# Shaping a minibinder against an archaeal CRM domain

The target is a CRM domain-containing protein from a Thorarchaeota archaeon. Its binding site spans the N-terminal helix, the loop that follows, and neighbouring helices and strands.

Target sequence: MDRAASHELSKMKEPDLRRISIVWHETAMMQIGKAGITDGLVKEAKRLLKSHKYIKVRALRSSRANASKEVLFKELCRQAGATLVGVRGNTAVIYKL

The starting minibinder has 71 residues: SVSVRAIVRFLRKVLERKKGSPDFELWARLRAQQLLQLAKSRRMRRELVRRKKAVLREFGVEWKVSPVDLQ

All structures and binding effects described here are computed, not measured. Each variant is made from the best design so far, the incumbent, and compared with it.

## The helices and the C-terminal loop

The first variant combines R17D and D69E. Binder R17, in helix 1, forms a salt bridge with target E14, while D69, in the C-terminal loop, grazes target V87 and R88. The mutant should bind about as well as the starting design, which is kept. D17 has no lasting contact and E69 only brushes target K74, suggesting that the salt bridge is dispensable here.

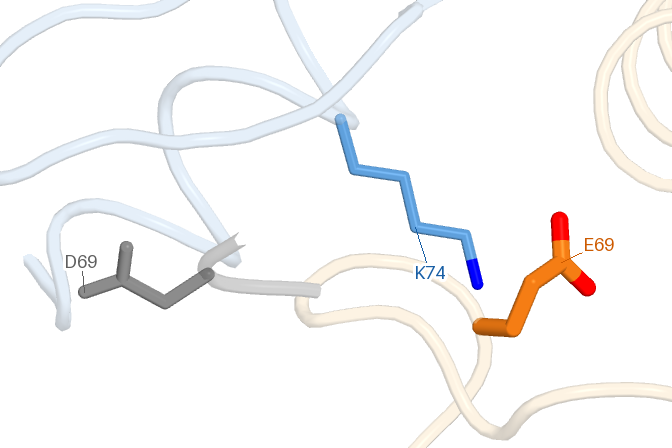
D69E beside target K74, with the old side chain in gray (overlaid on the new pose), the new one in orange and the target in blue. Only one of the repeated predictions is pictured each time, with dashes for its possible hydrogen bonds; the text follows the consensus of the predictions, so the two can differ.

Next come A6D and Q37H. Binder A6 skims target A5 and L9, and Q37, in helix 2, rests on target G81. Following these substitutions, the binder is predicted to bind far more tightly, and it becomes the incumbent. D6 packs against target M1 and A5, while H37 covers target G81 and A82 and hydrogen-bonds to T83. The binder's loop also engages: V68 meets target K74 and R78, and D69 pairs with that lysine. Histidine's flat, polar ring plausibly suits this shallow surface, but either substitution could drive the gain.

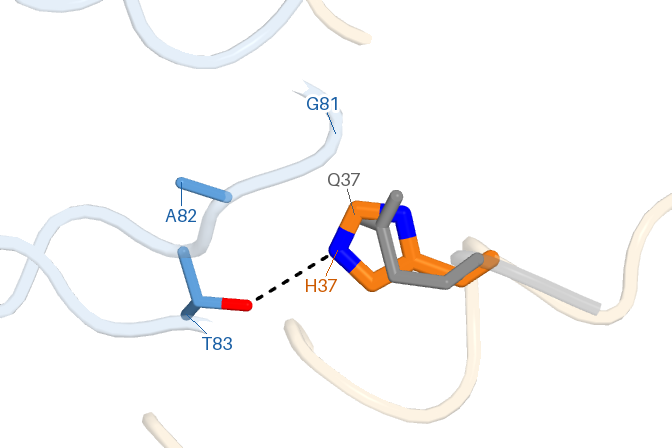
Q37H with target G81, A82 and T83.

K18L and L35I change a lysine that grazes target E14 and a leucine that leans on target M12. In predicted binding, this variant falls far short of the incumbent. L18 finds no steady partner and I35 hardly reaches the methionine, perhaps because isoleucine branches closer to the backbone. Binder R31 also trades its hydrogen bonds to the target backbone for a salt bridge.

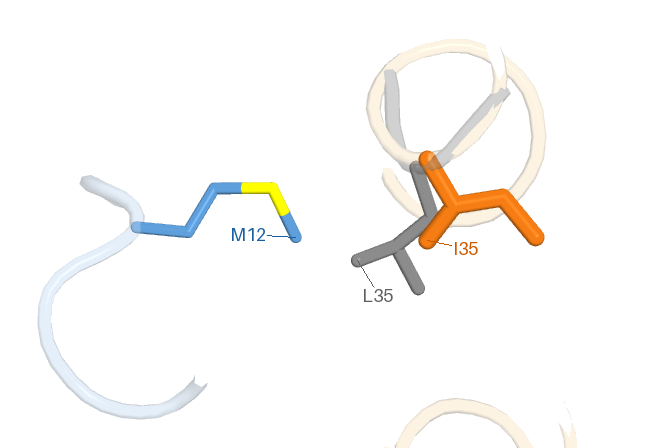
L35I with target M12.

## Along the target's first helix and loop

F10P and Q34K replace a ring lying against target M1, L9 and S10, and a glutamine that touches target M12 and hydrogen-bonds to the K13 backbone. The variant is classed as strongly affinity-lowering in the prediction. No reliable bound arrangement emerges, so contacts cannot explain this, though proline may disrupt helix 1.

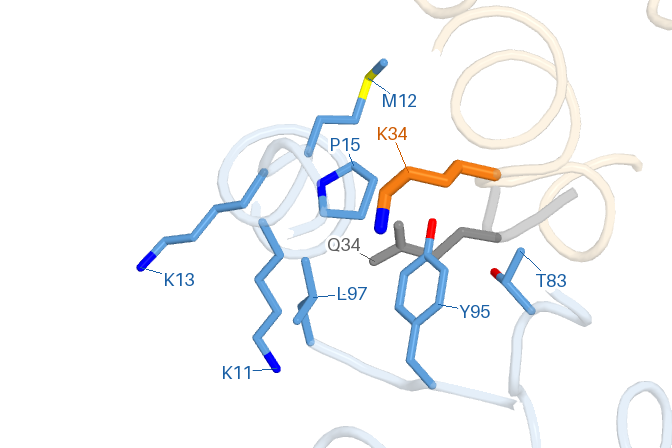
Q34K with target K11, M12, K13, P15, T83, Y95 and L97.

I7V and Q34R alter a light contact with target L9 and the same glutamine. If they are introduced, binding is expected to weaken greatly. V7 still grazes the leucine, and R34 keeps target M12 but loses the K13 backbone bond. Binder R31 loses its backbone bonds too, so arginine may be too long for this niche.

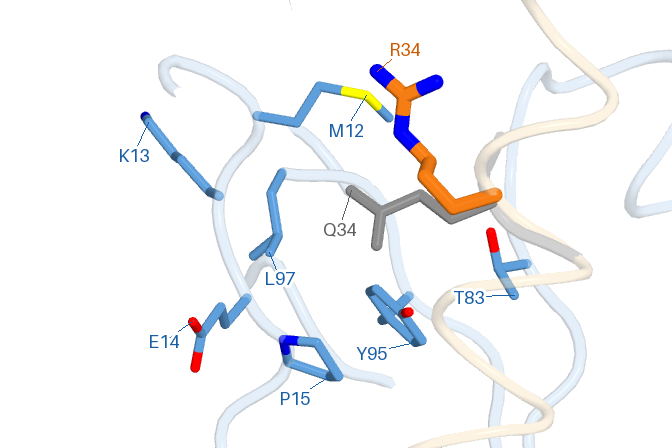
Q34R with target M12, K13, E14, P15, T83, Y95 and L97.

R9E and L38K change residues resting on target M1 and M12, respectively. Where they are made, predicted affinity is roughly preserved, and the incumbent stays. E9 adds a hydrogen bond to the target M1 backbone, while K38 lies along target L9 and M12 and forms a salt bridge with E8. The cost of stripping water from these groups may offset the new bonds.

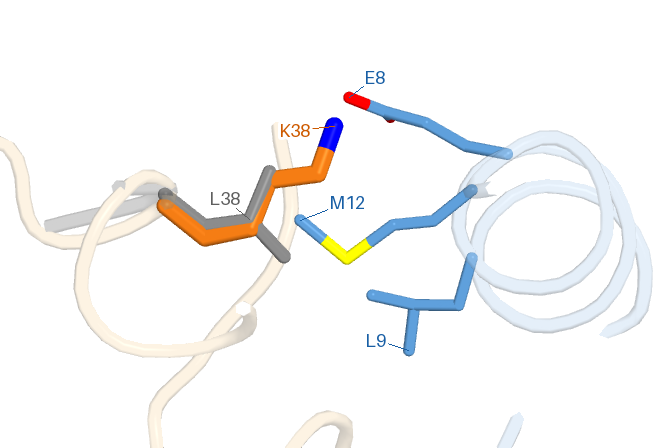
L38K with target E8, L9 and M12.

## The target's strands and N-terminal region

L30D and H37S replace a leucine nestled against target P15, V85 and Y95, and the histidine over target G81 to T83. The mutant should bind far less avidly than the incumbent. It cannot be placed reliably on the target; a charge facing a hydrophobic patch is one plausible cause, and losing the histidine ring another.

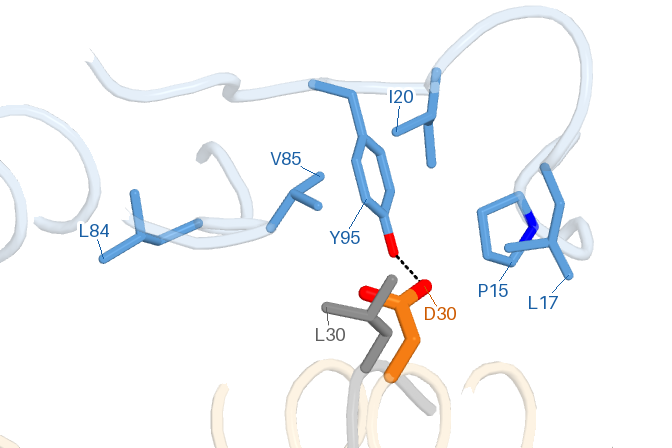
L30D with target P15, L17, I20, L84, V85 and Y95.

D6N and D69H remove the acids that meet target M1 and A5, and target K74. Following this change, the binder is expected to bind much less tightly. N6 retains only target A5, H69 loses the salt bridge, and binder V68 lets go of target K74 and R78. Either negative charge may matter.

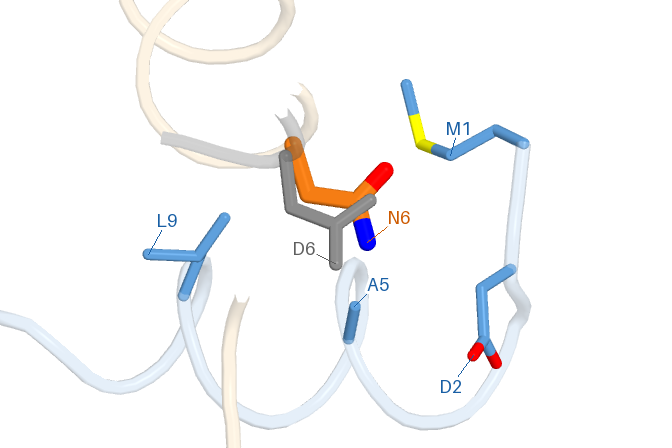
D6N with target M1, D2, A5 and L9.

R9E returns alongside R31M. Binder R9 rests on target M1, while R31 touches target E14 and hydrogen-bonds to the M12 and K13 backbone. The variant's predicted binding outperforms the incumbent's, and both substitutions are carried forward. E9 again bonds to the target M1 backbone, binder M31 and F10 close around target M12, and binder W27 gains a bond to the target P15 backbone. Since R9E brings no net gain with L38K, hydrophobic packing by M31 is the likelier cause, although it is not tested alone.

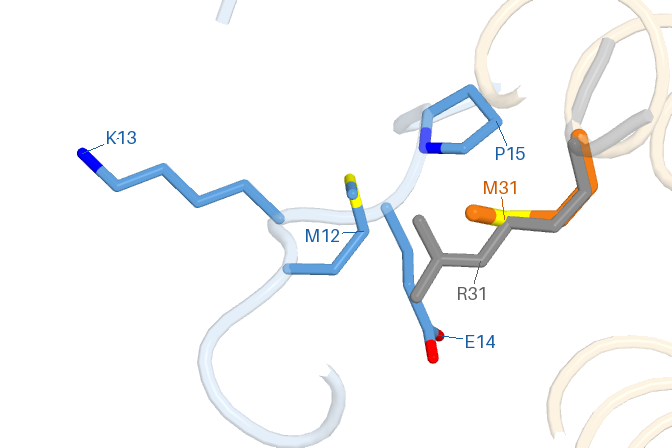
R31M with target M12, K13, E14 and P15.

## Around target P15

W27L and D69W replace the tryptophan spanning target E14, P15 and L17, and the aspartate paired with target K74. The variant is computed to be strongly affinity-lowering. L27 reaches only the proline, and its side chain cannot hydrogen-bond. W69 merely skims target G86 and V87, and binder V68 loses its packing, so both regions probably suffer.

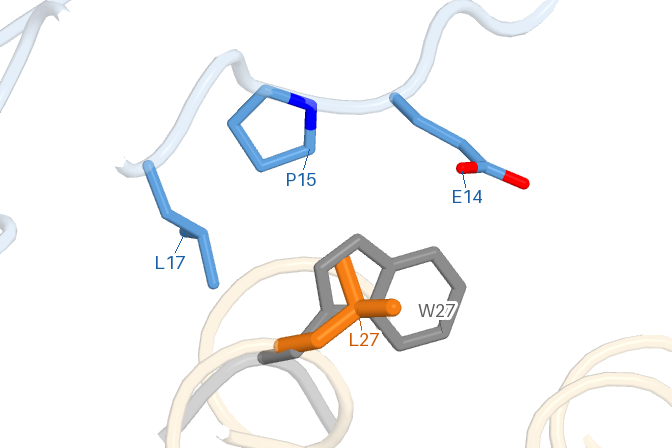
W27L with target E14, P15 and L17.

W27Y and L30A change that tryptophan and the leucine against target P15, V85 and Y95. If they are introduced, binding is predicted to weaken. Y27 keeps target P15 and L17 and hydrogen-bonds to E14, but A30 scarcely reaches its patch. Tyrosine may partly stand in for tryptophan, while alanine likely leaves a gap.

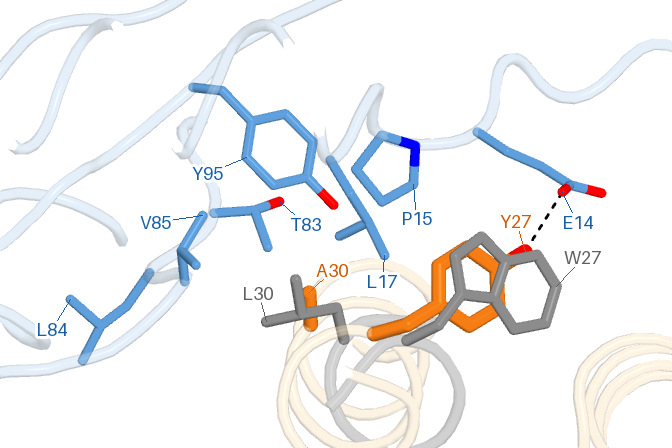
L30A and W27Y with target E14, P15, L17, T83, L84, V85 and Y95.

## Around target T83 and Y95

The next pair is Q34H and H37W. In the incumbent, Q34 hydrogen-bonds to target Y95 and the K13 backbone, and H37 to target T83 and the A82 backbone. Where both substitutions are made, modelled affinity drops sharply. W37 preserves the histidine's bonds and adds target R78, whereas H34 touches target M12 and L97 without hydrogen bonding. Losing the glutamine's bonds seems the likelier cost.

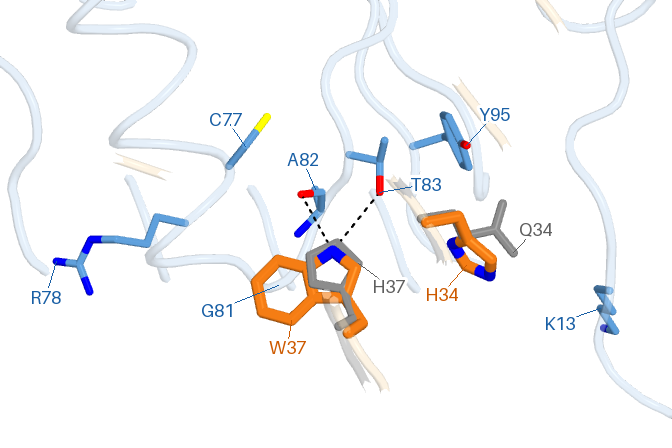
H37W and Q34H with target K13, C77, R78, G81, A82, T83 and Y95.

Q34E and V68S alter that glutamine and the valine against target K74 and R78. This mutant should bind much less avidly than the incumbent. E34 bonds to target T83 and Y95 but not the K13 backbone, and S68 only grazes target R78. Glutamate matches glutamine's shape but lacks its hydrogen-bond donor, which the backbone may require.

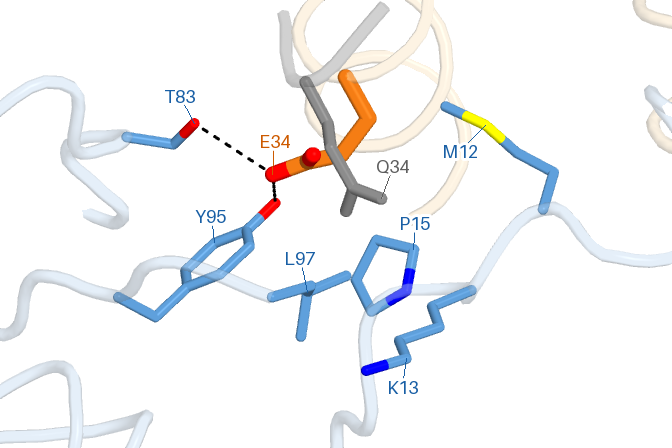
Q34E with target M12, K13, P15, T83, Y95 and L97.

Q34E is then paired with V68E, placing an acid where the valine meets those basic target residues. Following these substitutions, the binder is predicted to bind far less tightly. E34 again misses the backbone, and E68 brushes target R78 without forming a salt bridge. A complementary charge nearby evidently does not guarantee pairing.

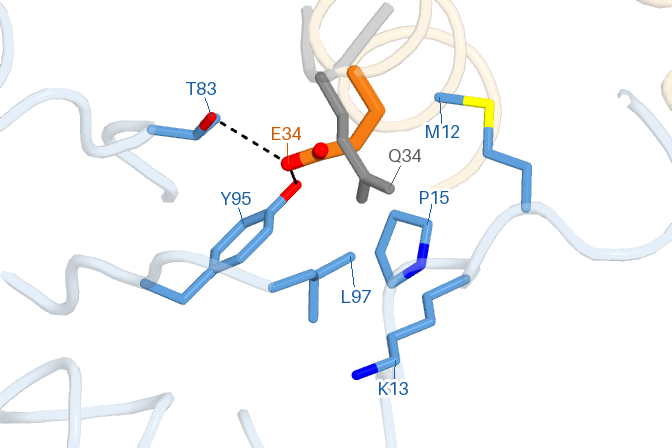
Q34E, in the variant carrying V68E, with target M12, K13, P15, T83, Y95 and L97.

## Across the binder's helical face

R17L and L26Y replace the arginine paired with target E14 and a leucine against target L17. The variant's modelled binding greatly underperforms the incumbent's. Binder L17 has no steady contact, Y26 extends to target V85, and the binder shifts, losing hydrogen bonds from its W27 and H37. Because the first variant tolerates losing R17, tyrosine's bulk is a reasonable suspect.

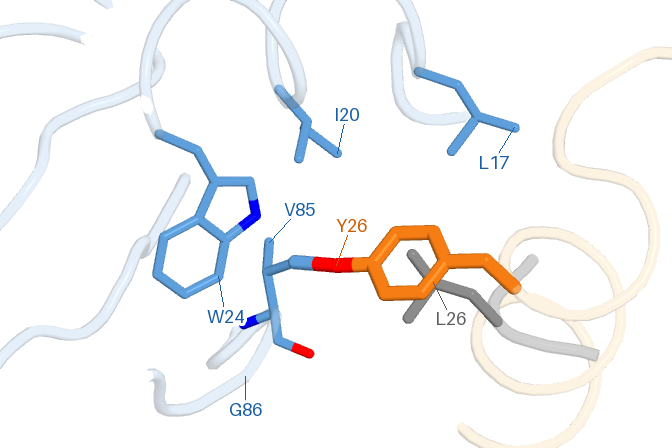
L26Y with target L17, I20, W24, V85 and G86.

F10T and H37K change the ring against target L9 and M12 and the histidine over target G81 to T83. The variant is predicted to be strongly affinity-lowering. K37 still hydrogen-bonds to that stretch, but T10 loses target M12 and binder E9 leaves target M1. A smaller side chain may loosen the hold of helix 1.

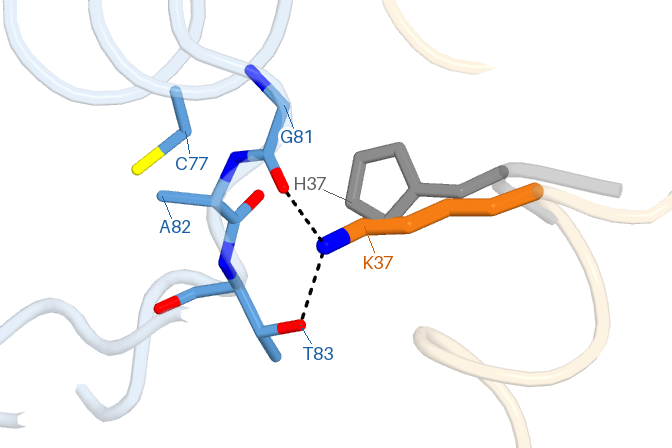
H37K with target C77, G81, A82 and T83.

Q34I and V68H replace the glutamine linking target K13 and Y95, and the valine against target K74 and R78. Where they are made, predicted affinity falls steeply. I34 packs against target P15 and V85, H68 finds no lasting partner, and the binder shifts, losing contacts with target M1. Hydrophobic contact apparently cannot make up for the lost hydrogen bonds and loop packing.

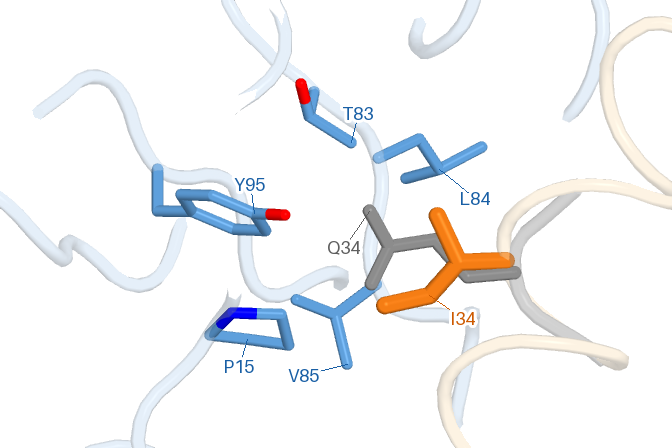
Q34I with target P15, T83, L84, V85 and Y95, the old binder overlaid on the new pose.

## The whole interface

The best design carries A6D, R9E, R31M and Q37H. It is predicted to bind far better than the start, with a confidently modelled interface.

Final sequence: SVSVRDIVEFLRKVLERKKGSPDFELWARLMAQQLLHLAKSRRMRRELVRRKKAVLREFGVEWKVSPVDLQ

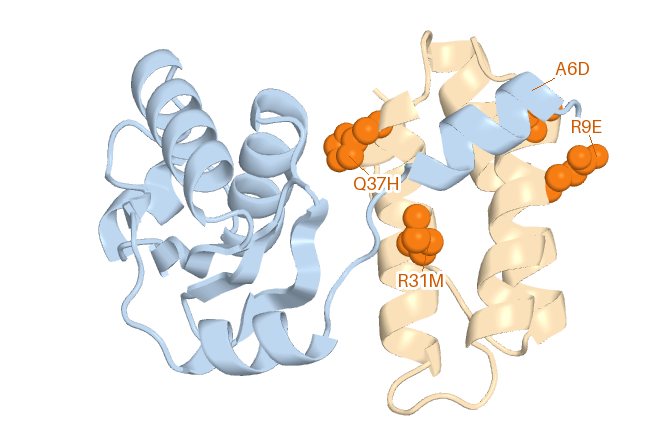
The final complex, with the target in pale blue, the binder in pale orange and the substituted side chains as orange spheres.

Since substitutions come in pairs, preferences at single positions remain inferences. The predictions favor hydrophobic binder residues F10, M31 and L35 around target M12, a large aromatic at 27 across target P15 and L17, and leucine at 30 against target P15, V85 and Y95.

Among polar binder residues, they favor glutamine at 34 to link the target K13 backbone with Y95; every variant replacing it fares far worse. They also favor histidine at 37 beside target G81 to T83 and aspartate at 6 near the target's N-terminus, where glutamate at 9 also fits. In the binder's loop, V68 and D69 suit the basic patch of target K74 and R78.

Binder positions 17 and 38 appear to allow some change. The changes to avoid are those found in variants with weaker predicted binding: proline in helix 1, charge at 30, smaller hydrophobic anchors, extra bulk at 26, and substitutions that release the loop from the target.